# Side-chain replacements in a minibinder against a bacterial cupin domain-containing protein

A phenylalanine on a strand of the target, a bacterial cupin domain-containing protein, lay where both helices of a 63-residue minibinder and their connecting loop could reach it. All structures and binding effects described here were computed, and would need experiments to confirm them.

Target sequence: MSQLKWTELTGSNGIMYANVRGDLTGKAPYEAFVLFPAGRDNPTHHHTQSLPTVVVQGTFYAVIDGKRTEYPAGSFYDLPAGLVHESGCVAGMNCLLFQYQSGGFDLVTK

Starting binder: QSYLEMLRILRRVLKLTIFRLRNDPEAVMKNASDEERMEAIRRLEKIVEELSEMIKELEEAAQ

Co-folded model of the target and the binder:
């Protein structure tokens, strides 16, 4: 059946997702690819659930309490619920992530 | 291609992630307890099993 359907994440200005199982925008468990254009940054934010992330392509970064960590392809990255951080895709190559949660995705800014 | 190729790539990457979590966890999952790491492995192994079933179905449909 399924083809990957790439959809812009609402309000993200260019970040795309494609569901592998479930629907990232719903409330039930999902598994999805998330694609960041190279160099695309998120502002400071948190998630209401932990957000386990596998980096499939590119290098993703996170900044927590002023400390920057880079996650090249093959990395696993899981920040607990409520942890405030910055993140984004290091310039040079698009970042393809795989993310999965028991509930839906969110991104909360102040 | 396409959906099947993406699932194969994903499965390969997840298997490597699991291997690294078991053998070099600080390089892959920073600031995790052993319990959090083992739960991550359990969840990823389940996803790998699901991907294997999906890939098999797609390969059979494409013959």
């Amino acid at each position: 059946m399924s083809q990957l359907k790439w959809t812009e994440l609402t309000g993200s200005n260019g970040i795309m997702y494609a569901n592998v199982r479930g629907d990232l925008t719903g409330k039930a468990p999902y598994e999805a690819f998330v694609l960041f254009p190279a160099g695309r940054d998120n502002p400071t934010h948190h998630h209401t659930q932990s957000l386990p992330t596998v980096v499939v392509q590119g290098t993703f970064y996170a900044v927590i309490d002023g400390k920057r960590t880079e996650y090249p392809a093959g990395s696993f990255y899981d920040l607990p619920a409520g942890l405030v951080h910055e993140s984004g895709c290091v310039a040079g190559m698009n970042c393809l992530l795989f993310q999965y949660q028991s509930g839906g995705f969110d991104l909360v800014t102040k | 291609q396409s959906y099947l190729e993406m699932l194969r790539i994903l499965r390969r990457v997840l298997k490597l992630t699991i291997f690294r979590l078991r053998n070099d966890p600080e390089a892959v999952m920073k600031n995790a307890s052993d319990e959090e790491r083992m739960e991550a492995i359990r969840r990823l192994e389940k996803i790998v099993e699901e991907l294997s079933e999906m890939i098999k179905e797609l390969e059979e449909a494409a013959q």

That residue, target Phe76, belonged to a largely nonpolar face that included Val20, Phe33, Val54, Val56, Phe98 and Tyr100, with Arg21 and Glu31 supplying charge. Each variant was built on the current lead, initially the starting binder, and compared with it. Replacements came in pairs, so explanations that single one out are inferences.

## p.Leu7His and p.Leu10Tyr

On a quick pass, this pair seemed to hurt predicted binding badly. In the first helix, Leu10 had rested against target Phe33 and Phe98, while Leu7 grazed target Val20. The variant could not be placed reliably. A polar histidine and a bulkier, hydroxyl-bearing tyrosine probably suited this greasy patch poorly.

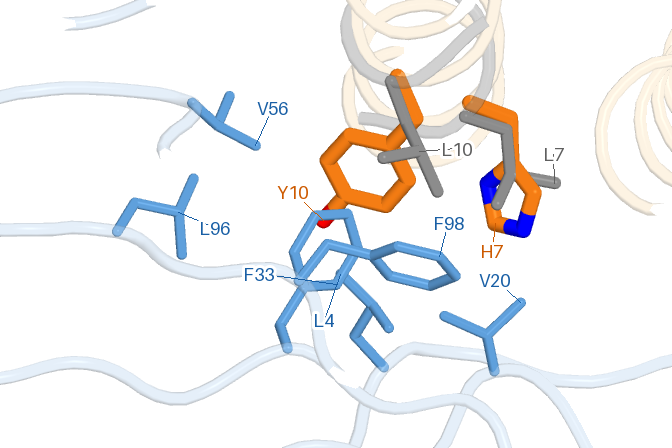
p.Leu7His and p.Leu10Tyr overlaid on the earlier pose, with old side chains gray, new ones orange and target residues, including Val20, Phe33 and Phe98, blue. Dashes in these pictures mark polar contacts in a single prediction; the text goes by what most predictions agree on, which may be fewer bonds.

## p.Leu14Phe and p.Leu44Arg

What these replacements did to modelled binding was weaken it greatly. Leu14 had contacted target Val54 and Phe98, and Leu44, in the second helix, target Phe76 and Tyr100. No dependable arrangement emerged, perhaps because phenylalanine crowded the interface or arginine brought an unpaired charge among aromatic rings.

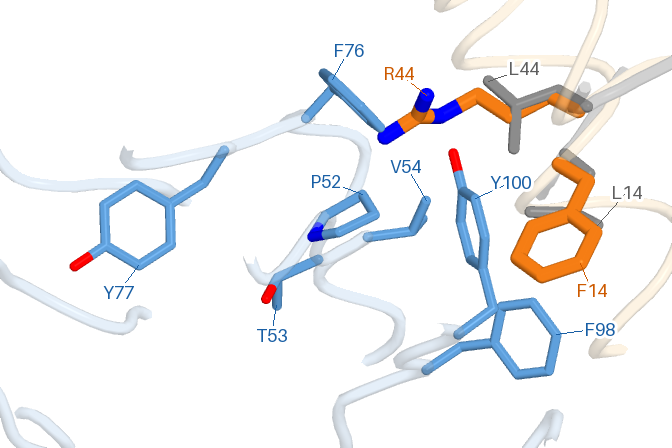
p.Leu14Phe and p.Leu44Arg overlaid on the earlier pose, near target Val54, Phe76, Phe98 and Tyr100.

## p.Glu50Gln and p.Leu58Val

This variant was expected to weaken the complex. Glu50, in the second helix, had formed a salt bridge with target Arg21 despite lying near the negative target Glu31. Glutamine removed that repulsion and hydrogen-bonded to the arginine, but the charge pairing was apparently worth more. Position 58 made no lasting target contact either way.

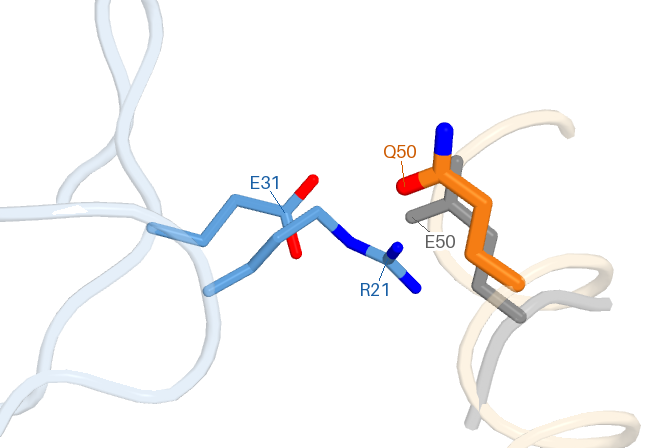
p.Glu50Gln beside target Arg21 and Glu31.

## p.Lys30Arg and p.Ala32Gly

These loop replacements enhanced predicted affinity, and the variant became the current lead. Lys30 had simply leaned on target Thr69. Arginine, with its broad, donor-rich guanidinium group, added a hydrogen bond to that threonine and reached target Tyr71. Position 32 had no steady contact before or after, although glycine may have helped the loop bend.

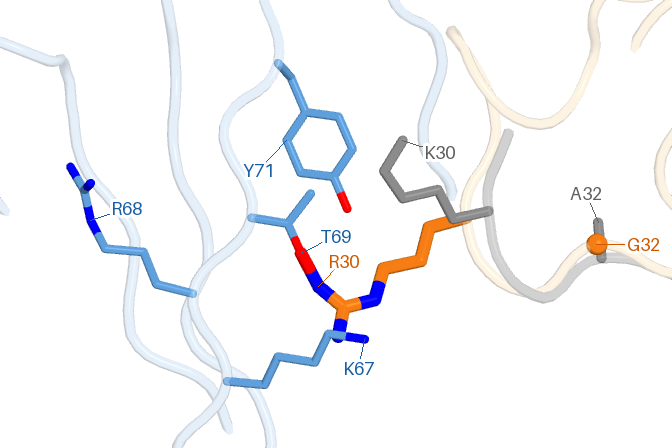
p.Lys30Arg and p.Ala32Gly with target Lys67, Thr69 and Tyr71.

## p.Leu44Trp and p.Met54Ala

The computed effect on binding was strongly unfavorable. Leu44 had sat against target Phe76 and Tyr100, and Met54, farther along the second helix, against target Val20. The variant had no trustworthy bound structure. Tryptophan may have been too large for its space, and alanine too short to reach the valine.

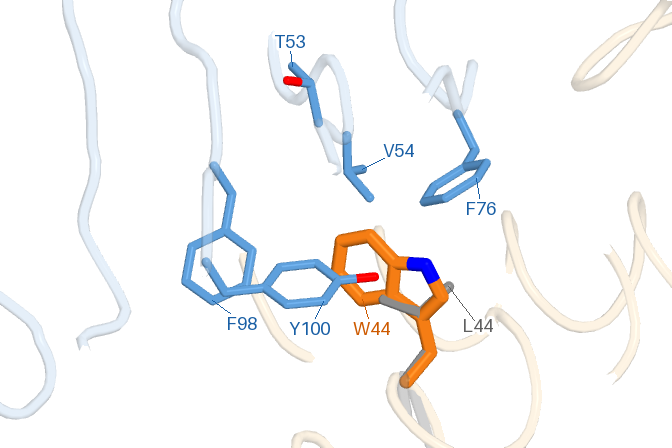
p.Leu44Trp overlaid on the earlier pose, among target Val54, Phe76, Phe98 and Tyr100.

## p.Leu21Val and p.Ile47Tyr

At first look, this pair seemed to hurt modelled binding. In the first helix, valine preserved Leu21's contact with target Phe76. In the second, Ile47 had touched target Glu31, Phe98 and Tyr100, and tyrosine exchanged the last for target Arg21.

Binder Glu50 stopped packing against that arginine, and binder Ala40 traded target Phe76 for a backbone hydrogen bond to target Tyr100. The larger ring may have disturbed the seating of the helix.

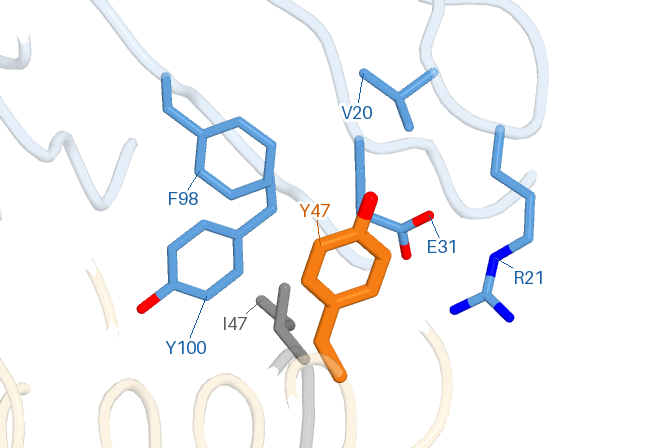
p.Ile47Tyr with target Arg21, Glu31, Phe98 and Tyr100.

## p.Val13Ala and p.Arg30Tyr

What this pair did to predicted binding was leave it about as it was, so the current lead stayed. In the first helix, alanine still reached target Val56, as Val13 had. Tyr30 gave up arginine's contacts with target Thr69 and Tyr71 for target Phe76, while binder Met29 moved from that phenylalanine to target Tyr71. The exchanges may have balanced.

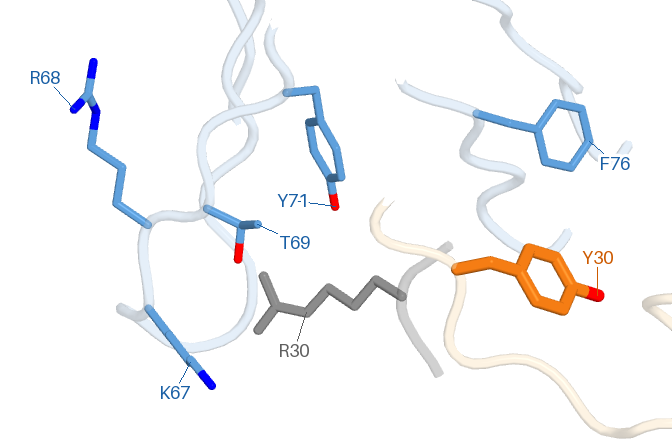
p.Arg30Tyr with target Thr69, Tyr71 and Phe76.

## p.Leu44Met and p.Ile47Leu

These replacements were expected to weaken the complex severely. Met44 kept target Phe76 but lost target Tyr100, Leu47 retained isoleucine's partners, and binder Leu14 lost target Phe98. Both replacements preserved nonpolar character, which suggests that side-chain shape mattered against these rings.

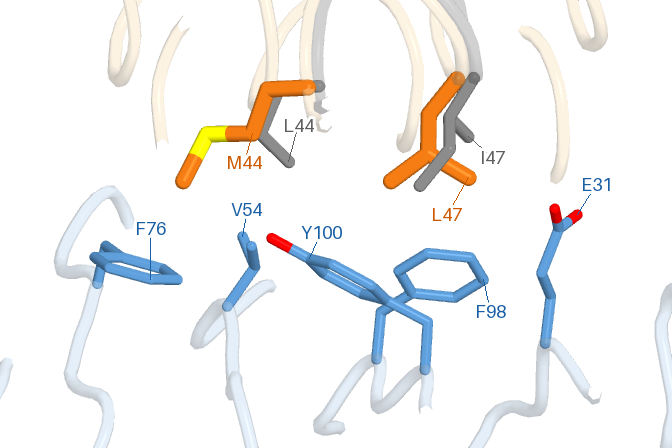
p.Leu44Met and p.Ile47Leu with target Glu31, Phe76, Phe98 and Tyr100.

## p.Tyr3Ile and p.Leu21Phe

This variant sharply reduced predicted affinity. Tyr3, at the start of the first helix, had lain against target Gln3 and Leu4. Isoleucine contacted target Ser2 and Leu4, forming a backbone-to-backbone hydrogen bond with the serine. Phe21 still met target Phe76, and binder Met6 gained target Leu96. These contacts did not explain the loss.

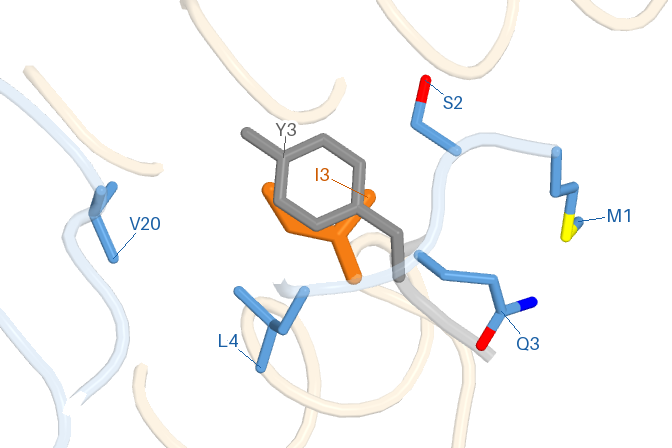
p.Tyr3Ile beside target Ser2, Gln3 and Leu4.

## p.Leu7Met and p.Arg20Leu

The modelled effect on binding was highly unfavorable. Met7 packed against target Val20 and Phe33, where leucine had only brushed the valine. Arg20, late in the first helix, had skimmed target Ala73, Gly74 and Ser75, and leucine skimmed just the glycine. A nonpolar group may have suited that stretch of backbone poorly, but the contacts gave no clear cause.

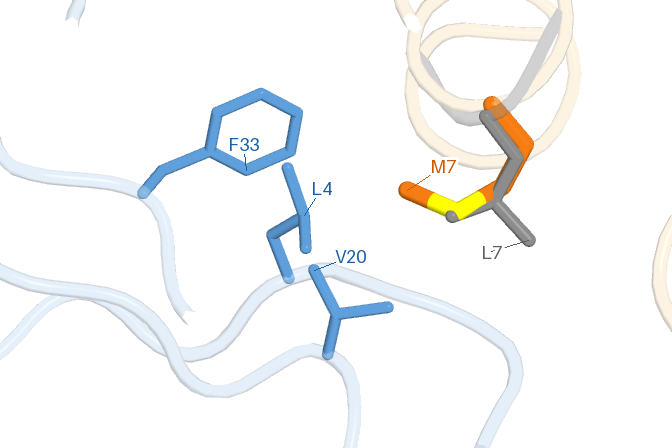
p.Leu7Met with target Leu4, Val20 and Phe33.

## p.Tyr3Met and p.Met29Asn

On a quick assessment, this pair seemed to help predicted binding, and both replacements joined the current lead. Met3 kept tyrosine's contacts with target Gln3 and Leu4, adding packing and a backbone-to-backbone hydrogen bond with target Ser2. Binder Leu7 settled onto target Val20. In the loop, Asn29 only grazed target Phe76 and Asp78, where methionine had pressed against the ring.

Flexible Met3 may have fitted the target's N-terminus better. However, Ile3 had made the same hydrogen bond in a much poorer variant, so that bond was no guarantee of a gain.

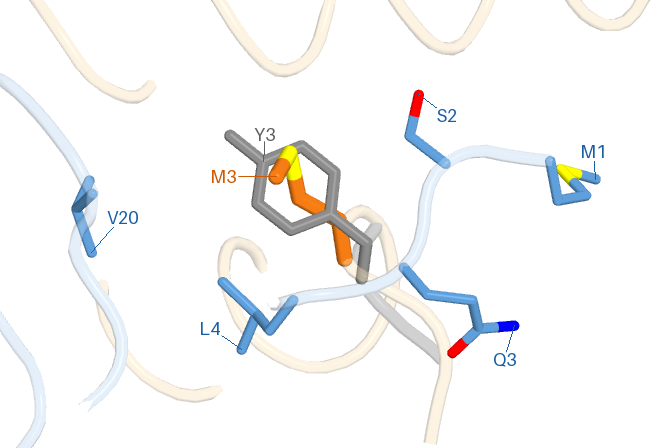
p.Tyr3Met beside target Ser2, Gln3 and Leu4.

## p.Leu16Met and p.Arg30Pro

What these replacements did to computed binding was leave it essentially unchanged, and neither was kept. In the first helix, Leu16 had no steady partner, and methionine only brushed target Ala73 and Gly74. In the current lead, Arg30 no longer bonded to target Thr69 and lay near the likewise positive target Lys67. Proline, which grazed target Ile64, Tyr71 and Leu79, therefore probably sacrificed little.

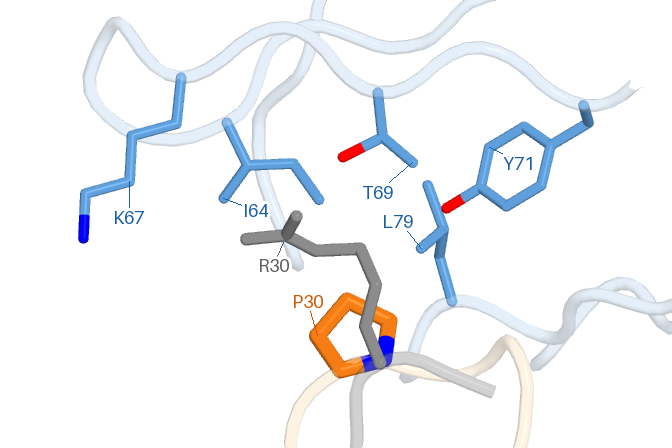
p.Arg30Pro with target Ile64, Lys67, Tyr71 and Leu79.

## p.Arg20Asn and p.Arg43Lys

This variant was expected to leave the complex about as stable as before, and it was not carried forward. Arg20's hydrogen bond to the backbone of target Ala73, present in the current lead, gave way to a faint contact with target Gly74. In the second helix, Lys43 lay against target Tyr100 as arginine had, plausibly because both offer a long aliphatic stem.

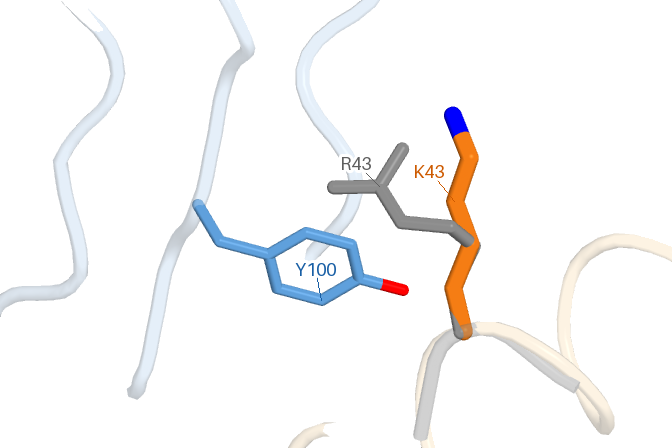
p.Arg43Lys beside target Tyr100.

## p.Leu10Met and p.Arg30Tyr

These replacements greatly reduced modelled affinity. Met10 held target Phe33 but lost target Phe98. Tyr30 left the vicinity of target Lys67 for target Phe76, which binder Leu44 also regained. Binder Asn29 picked up target Tyr71 and a hydrogen bond to the backbone of target Glu70. Since Tyr30 had been tolerated earlier, losing leucine's branched shape at position 10 was the likelier cause.

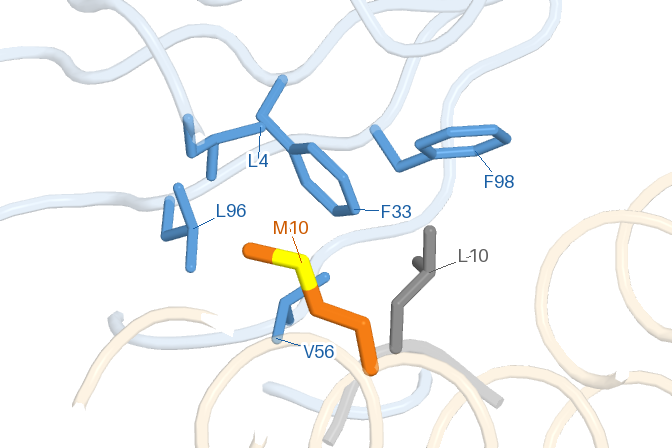
p.Leu10Met among target Phe33, Val56, Leu96 and Phe98.

## p.Leu14Val and p.Met54Tyr

The predicted effect on binding was unfavorable. Valine, a carbon shorter than Leu14, no longer reached target Val54 or Phe98. Tyr54 maintained methionine's contact with target Val20, while binder Leu44 gained target Phe76 and binder Ile47 lost target Glu31. A gap at position 14 was a plausible explanation.

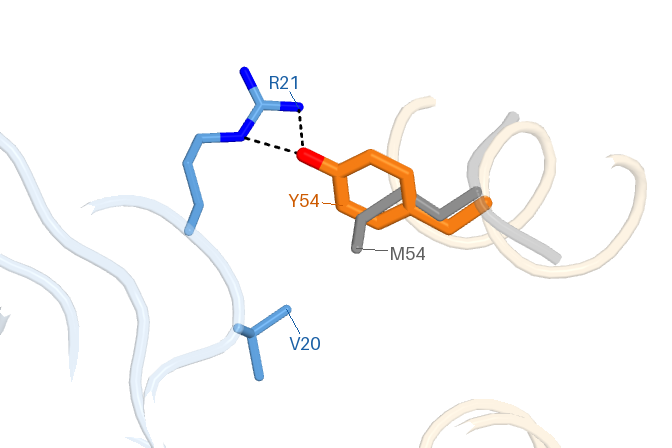
p.Met54Tyr beside target Val20 and Arg21.

## p.Leu10Ile and p.Arg20Glu

At a glance, this pair seemed to hurt computed binding severely. The binder shifted, and Ile10 held neither target Phe33 nor Phe98. Glu20 rested on target Gly74 without arginine's bond to target Ala73, and binder Met3 lost target Ser2 and Gln3. Isoleucine's branching close to the backbone, the charge reversal, or both could have unseated the helix.

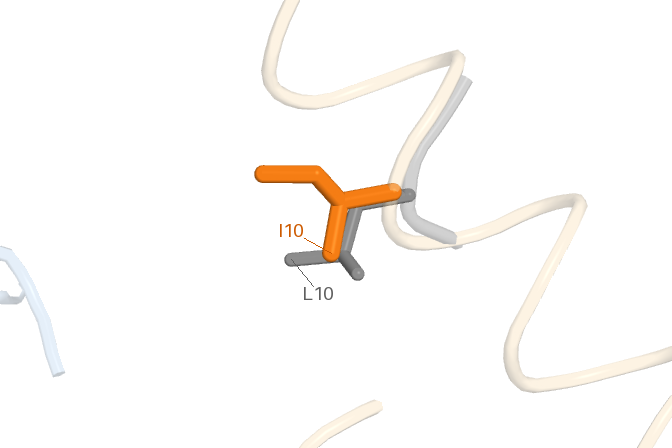
p.Leu10Ile with the old binder overlaid on the new pose and no target residue near enough to draw.

## p.Thr17Tyr and p.Arg30Leu

What this variant did to predicted binding was weaken it greatly. Thr17, in the first helix, had touched target Phe76 and hydrogen-bonded to the backbone of target Gly74. Tyrosine kept only the ring contact, while Leu30 removed the charge near target Lys67 but found no steady partner.

The binder moved, possibly to accommodate tyrosine's bulk. Its first helix made new contacts with target Phe33, Val54 and Leu96, but lost others with target Val20 and Val56, along with the bond to target Ser2.

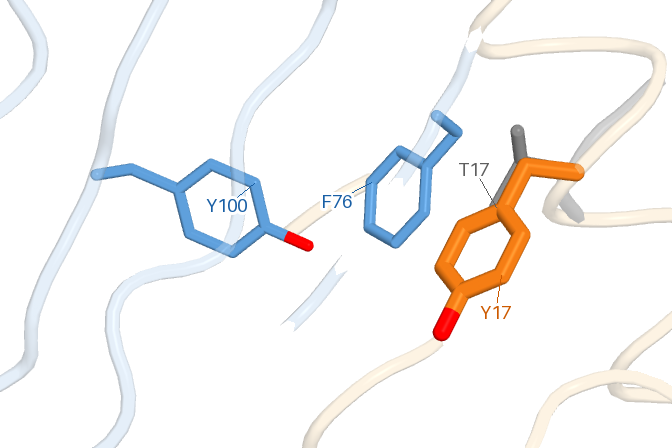
p.Thr17Tyr near target Phe76 and Tyr100, with the old binder overlaid on the new pose.

## p.Leu10Gln and p.Leu44Phe

This pair was expected to leave the complex far weaker. Leu10 had bridged target Phe33 and Phe98, and Leu44 had met target Tyr100. The variant's placement was too uncertain to assign contacts. Burying glutamine's amide without a partner would be costly, and phenylalanine may have overfilled the other site.

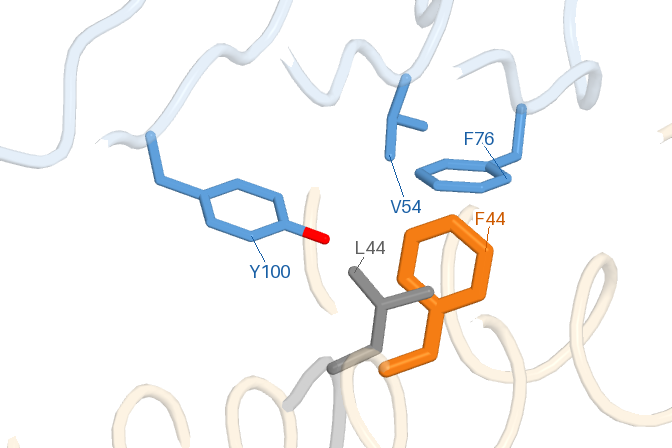
p.Leu44Phe with target Val54, Phe76 and Tyr100.

## p.Ala40Gly and p.Met54Ile

The computed effect on binding was very unfavorable. Without alanine's methyl group, position 40 lost target Phe76 and only grazed target Tyr100. Ile54 lacked methionine's contact with target Val20. Besides this thinner packing, glycine's flexibility may have destabilized the second helix.

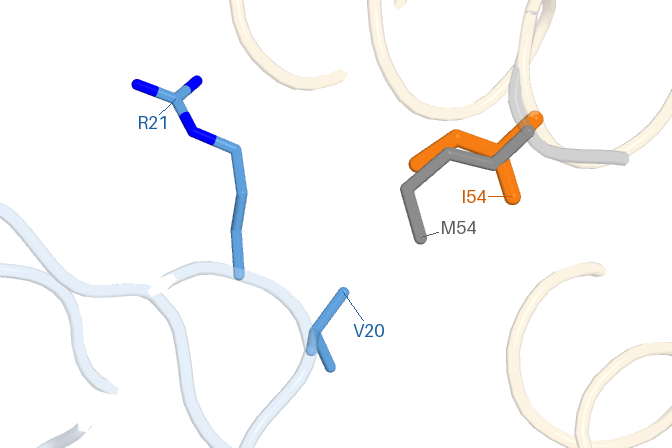
p.Met54Ile with target Val20 and Arg21.

## The final design: p.Tyr3Met, p.Met29Asn, p.Lys30Arg and p.Ala32Gly

The best design carried these four replacements. It was predicted to bind better than the starting binder, and its interface was modelled with confidence.

Final binder: QSMLEMLRILRRVLKLTIFRLRNDPEAVNRNGSDEERMEAIRRLEKIVEELSEMIKELEEAAQ

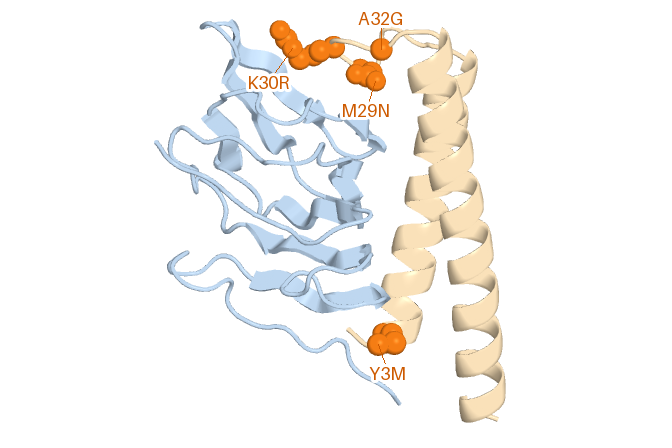
The final complex, with the target pale blue, the binder pale orange and side chains that differ from the start as orange spheres.

## What this target wants from a binder

The predictions favored a closely fitted aliphatic core on the target's aromatic face: Leu10 on target Phe33 and Phe98, Leu14 on target Val54 and Phe98, Leu44 on target Tyr100, and Ile47 on target Glu31, Phe98 and Tyr100. Every variant that altered one of these fared worse, even when the replacement was conservative, although none was tested alone.

Around that core, they favored small Thr17 and Ala40, together with Leu21, against target Phe76, nonpolar Leu7 and Met54 on target Val20, and a negative Glu50 opposite target Arg21. Met3 at the target's N-terminus was favored in combination with Asn29, as was Arg30 with Gly32. Binder positions 13, 16, 30 and 43 accepted some alternatives, and position 20 tolerated polar asparagine, whereas variants with leucine or glutamate there fared poorly.

The predictions argued against putting aromatic bulk, polar groups or charge into the core, and against shortening or reshaping the side chains that already fitted there.